Interviewer: The target is a sugar ABC transporter permease from Cyanobacteriota: MTTTTPIRMTIDLTDADLDLDPEAMEELTSHVVEEMIELVDNARLMRESDRPEHGKPGLAGFILGVLQAEVNLQNAKAVLDFLGERFYGKTLKLDFEANGKKYSLEYRDKQQLDEAIEAIEKLSKID

The starting minibinder is: NDRIKALLMERFITKIKIKQLERRIKELAAEGSEEAEEEIKEATVRKEENQRELAEIERQYEEAKAEAAQ

Designer: All structures and binding outcomes here are computed predictions, not measurements.

Interviewer: Does the binder's F12A variant bind more tightly than the start?

Designer: No, it is predicted to bind far less tightly. F12, on the binder's first helix, rests against target L28 and H31. Alanine removes the ring, and no reliable pose emerges, suggesting that F12 is an anchor. The start remains the template, the best design so far.

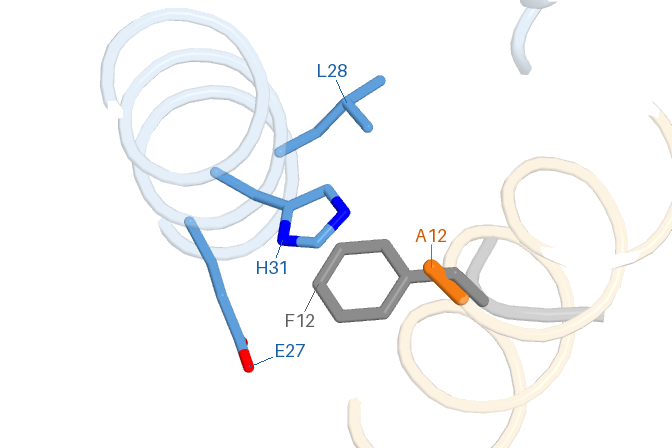
F12A beside target E27, L28 and H31, with the old side chain gray, the new orange and target residues blue. In every panel, a dashed line is a polar contact in that particular model; the text goes by what most predictions agree on, which may be fewer bonds.

Interviewer: How would you classify the effect of A6Q?

Designer: Predicted binding increases. Alanine only grazes target E85, while the longer glutamine lies against both E85 and Y88. That extra reach probably helps, even though binder M9 loses contact with target H31. This becomes the template.

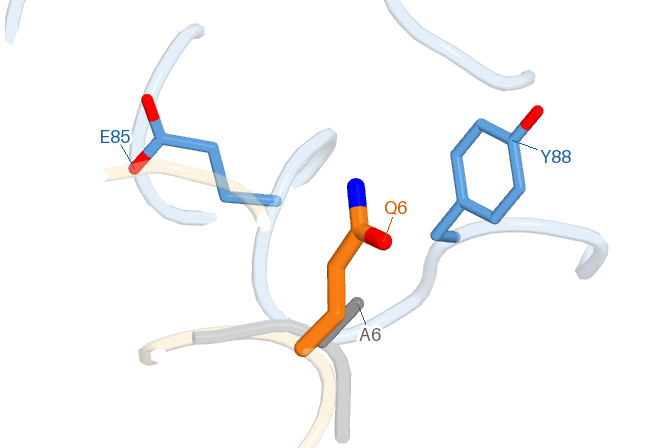
A6Q with target E85 and Y88.

Interviewer: Your verdict on K5Q/I13F/Q20L: tighter, looser or the same?

Designer: Far looser in the prediction, with no dependable pose, so the template stays. Binder K5 forms a salt bridge with target E85, I13 touches target L28, and Q20 hydrogen-bonds to the target backbone at D19 and D21. Leucine's side chain cannot make those bonds, but any of the three substitutions could contribute.

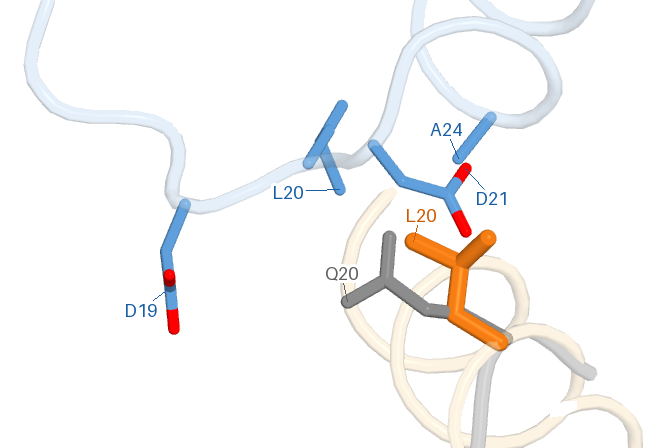
Q20L overlaid on the template's pose, with target D19, L20, D21 and A24.

Interviewer: Does F12H bind more tightly than the template?

Designer: No, modelled binding is far weaker, and the binder's placement is uncertain. Histidine keeps a ring, but a smaller, more polar one that presumably sits less well on target L28 and H31. Phenylalanine stays.

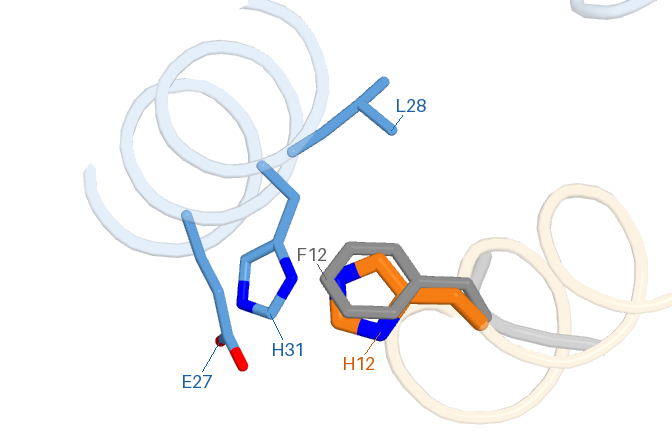
F12H with target E27, L28 and H31.

Interviewer: Is binding increased, decreased or unchanged with D2A/K5Q/Q6R?

Designer: Increased, by prediction, and all three carry forward. D2A removes a negative charge near target E85, though it gives up a salt bridge to target K110. K5Q loses the E85 bridge but replaces a like-charge encounter with target R86 with a hydrogen bond. Binder R6 still touches Y88, though not E85. Reduced repulsion may explain the gain, but no substitution is isolated.

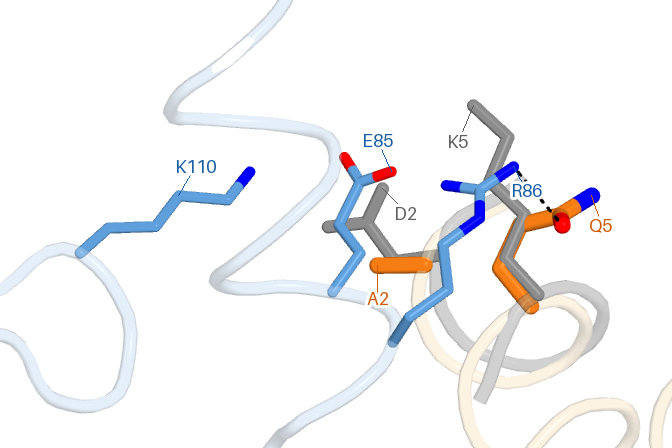
K5Q and D2A with target E85, R86 and K110.

Interviewer: What is the verdict on R6P?

Designer: Looser, as computed. Proline touches target E85 instead of Y88, and binder A2 loses its own E85 contact. Proline also lacks the backbone hydrogen that helices use for bonding, so it may unsettle this one. Arginine stays.

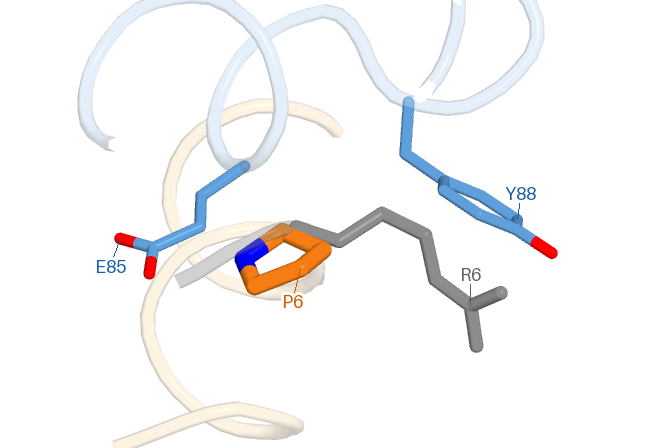
R6P with target E85 and Y88.

Interviewer: Does I13M hold the target more tightly?

Designer: No, the predicted hold is far weaker. Methionine keeps isoleucine's contact with target L28 and adds F87, but the binder shifts. Its Q5 and M9 gain contacts on the target's F87–Y88 loop, while A2 leaves target E85 and Q5 leaves target R86. The shorter, branched isoleucine may seat the helix better, and it remains.

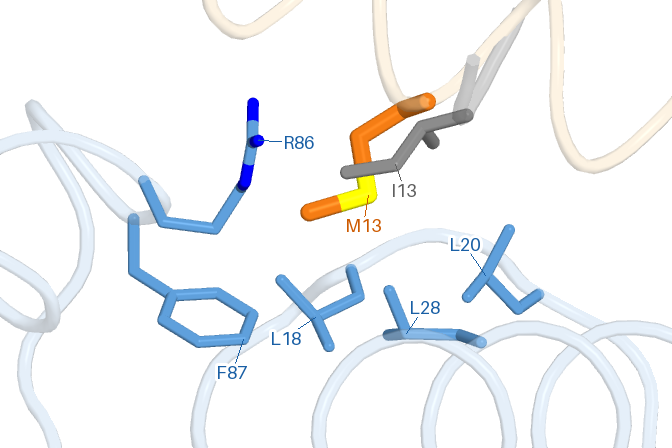
I13M with target L28, R86 and F87.

Interviewer: How do you classify I13M/Q20R/R23P?

Designer: Expected binding is greatly decreased, with no trustworthy pose, so none is kept. Proline removes binder R23's salt bridges to target D21 and E23, and replacing Q20 puts its bonds to the target backbone at risk. Since I13M alone is very costly, the other two cannot be judged separately.

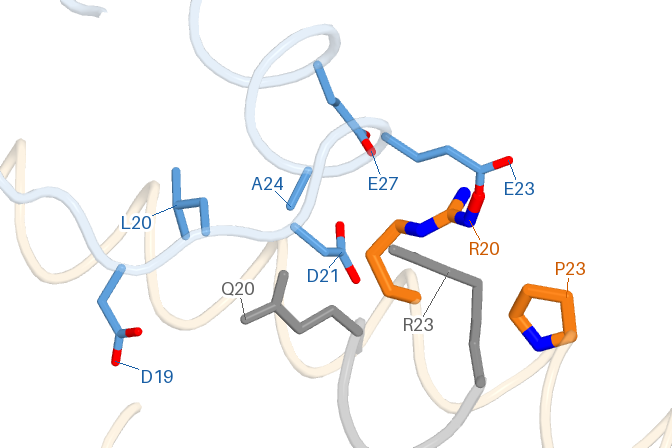
Q20R and R23P with target D19, D21 and E23.

Interviewer: Tighter, looser or the same for M9Q?

Designer: Far looser in the model, and no clear pose emerges. Binder M9 lies against target R86. Glutamine is similar in length but polar, which suggests that this position needs a nonpolar surface. Methionine stays.

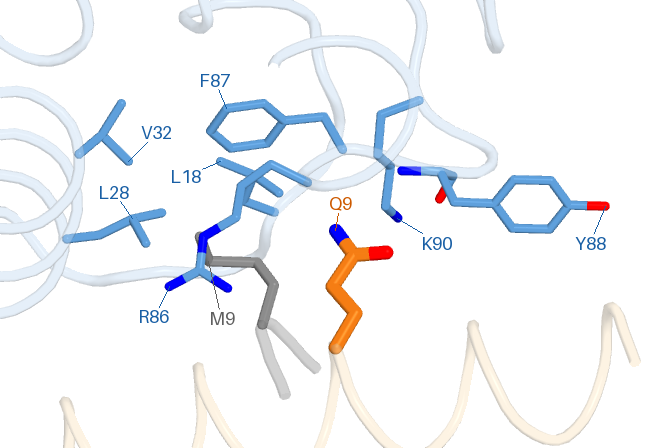
M9Q with target L28, V32, R86 and F87.

Interviewer: Does K17H tighten binding?

Designer: No, it is predicted to bind about as tightly. Histidine preserves lysine's hydrogen bond to the backbone of target L18 and loses the contact with L20, apparently at little cost. The template keeps lysine.

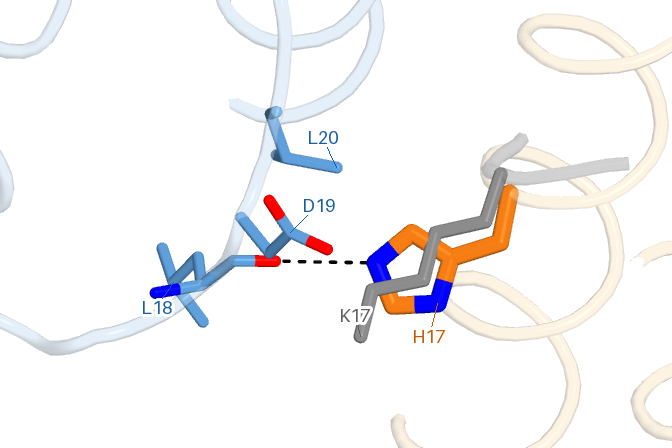
K17H with target L18, D19 and L20.

Interviewer: Does R6K/F12Y/Q20E increase binding, decrease it or leave it unchanged?

Designer: It decreases predicted binding, so the template stands. Binder K6 still touches target Y88, and Y12 keeps phenylalanine's contacts while adding hydrogen bonds to target H31 and E35. However, E20 loses glutamine's bonds to the target backbone and brings a negative charge near target D21. The binder shifts, separating its Q5 from target R86. Q20E is a plausible cause, though the effects are entangled.

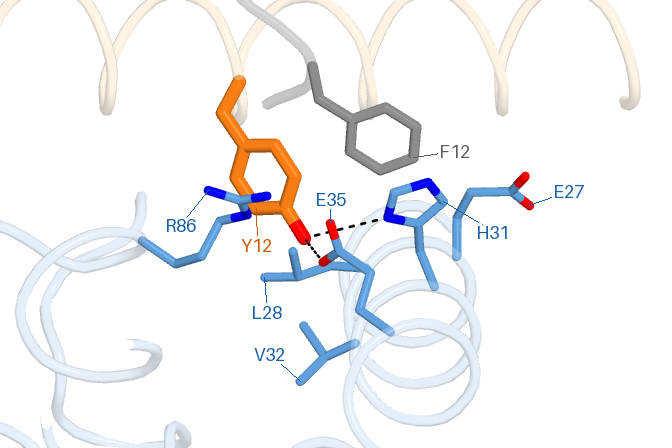
F12Y with target L28, H31, E35 and R86.

Interviewer: Your verdict on I16K?

Designer: About the same, as modelled. Isoleucine touches target A24, E27 and L28. Lysine keeps only E27 but forms a salt bridge with it, while binder M9 picks up target L28. Gains and losses may cancel, and the substitution is not kept.

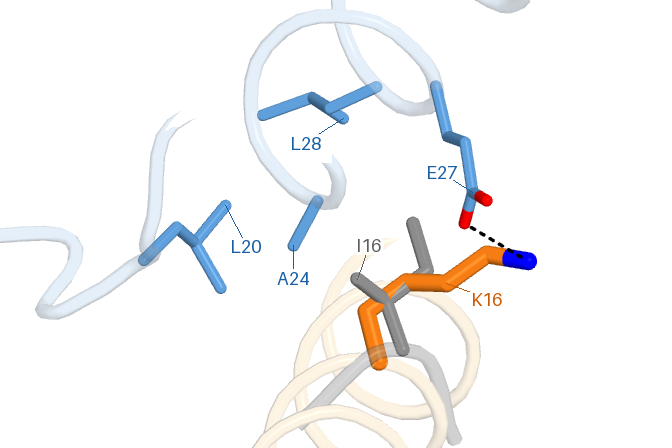
I16K with target L20, A24, E27 and L28.

Interviewer: Is F12Q a tighter binder than the template?

Designer: No, its computed binding is far weaker. Glutamine still reaches target H31 but loses L28, suggesting that covering this leucine is an important job of the ring. Phenylalanine remains.

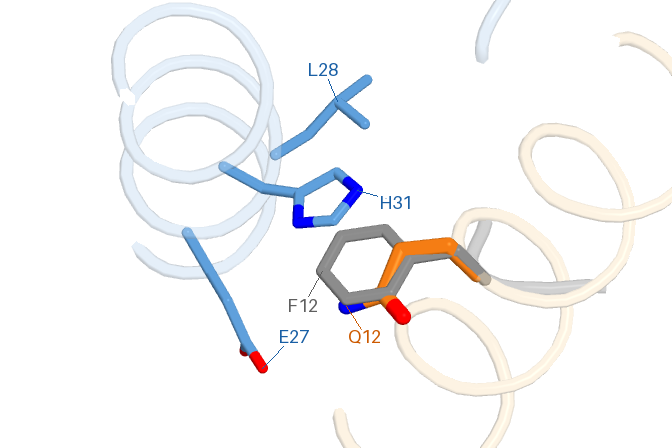
F12Q with target E27, L28 and H31.

Interviewer: How would you classify I16L?

Designer: Predicted binding increases. Leucine retains the contacts with target A24, E27 and L28 and adds L20. It branches farther from the backbone than isoleucine, which probably fits this largely nonpolar patch better. This becomes the template.

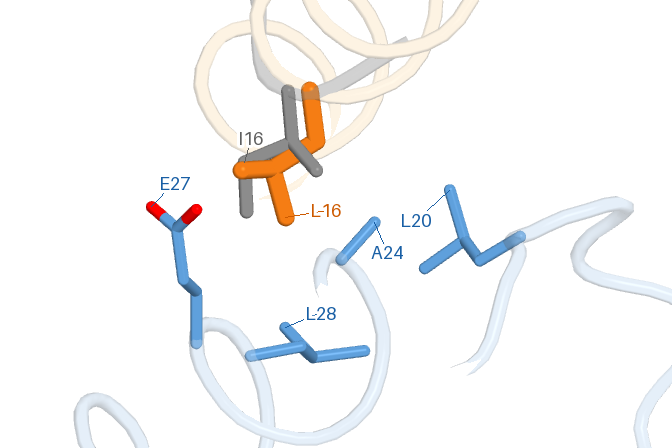
I16L with target L20, A24, E27 and L28.

Interviewer: On this template, is K17H tighter, looser or the same?

Designer: Much the same, by prediction. Here lysine only brushes target L18, D19 and L20, whereas histidine hydrogen-bonds to the backbone of L18 and D19. Target L28 also exchanges binder I13 for M9. The new bonds bring no evident benefit, so lysine stays.

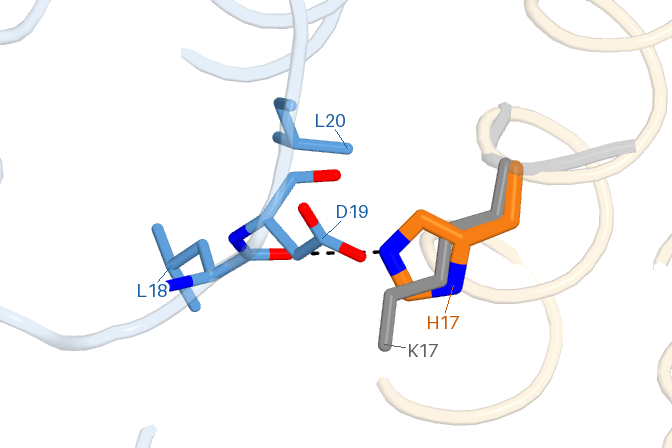
K17H beside target L18, D19 and L20.

Interviewer: Does K17M bind more tightly?

Designer: No, expected binding is about equal. Methionine settles against target D19 and L20, which lysine hardly reaches. The contacts do not explain why this brings no gain, and the template is unchanged.

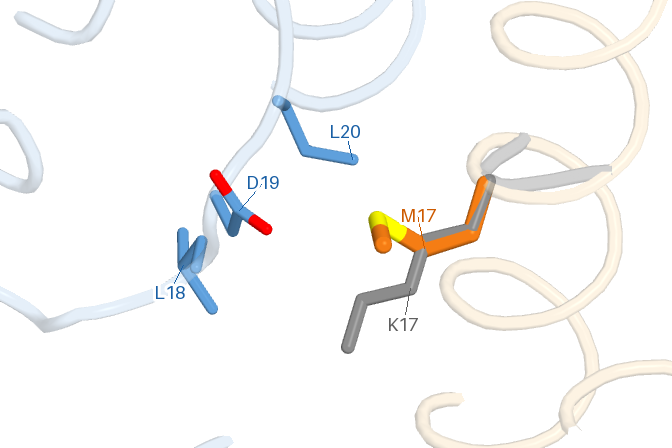
K17M with target L18, D19 and L20.

Interviewer: Which design is best overall?

Designer: The one carrying D2A/K5Q/A6R/I16L, predicted to bind far more tightly than the start: NARIQRLLMERFITKLKIKQLERRIKELAAEGSEEAEEEIKEATVRKEENQRELAEIERQYEEAKAEAAQ

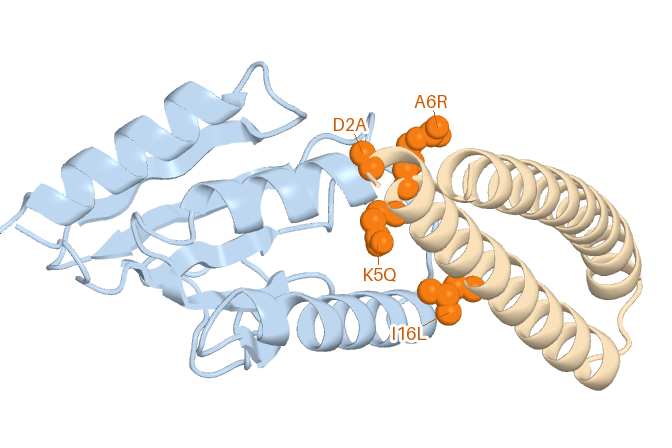
The final complex, with the target pale blue, the binder pale orange and side chains that differ from the start as orange spheres.

Interviewer: What does this target want from a binder?

Designer: The predictions favor one helix presenting a nonpolar middle: M9 against target R86, F12 over target L28 and H31, I13 on that same leucine, and L16 spanning target L20, A24, E27 and L28.

Polar contacts flank that middle. On one side, binder Q20 hydrogen-bonds to the target's loop backbone, while K19 pairs with target E27 and R23 with target D21 and E23, although none of these is tested alone. On the other, the favored combination is a small A2 by target E85, a neutral Q5 bonding to target R86, and a long R6 reaching target Y88. Binder position 17 tolerates lysine, histidine or methionine.

The predictions argue against smaller or polar replacements for F12, glutamine at 9, methionine at 13 and proline at 6. They also advise caution at Q20, since every combination replacing it fares worse.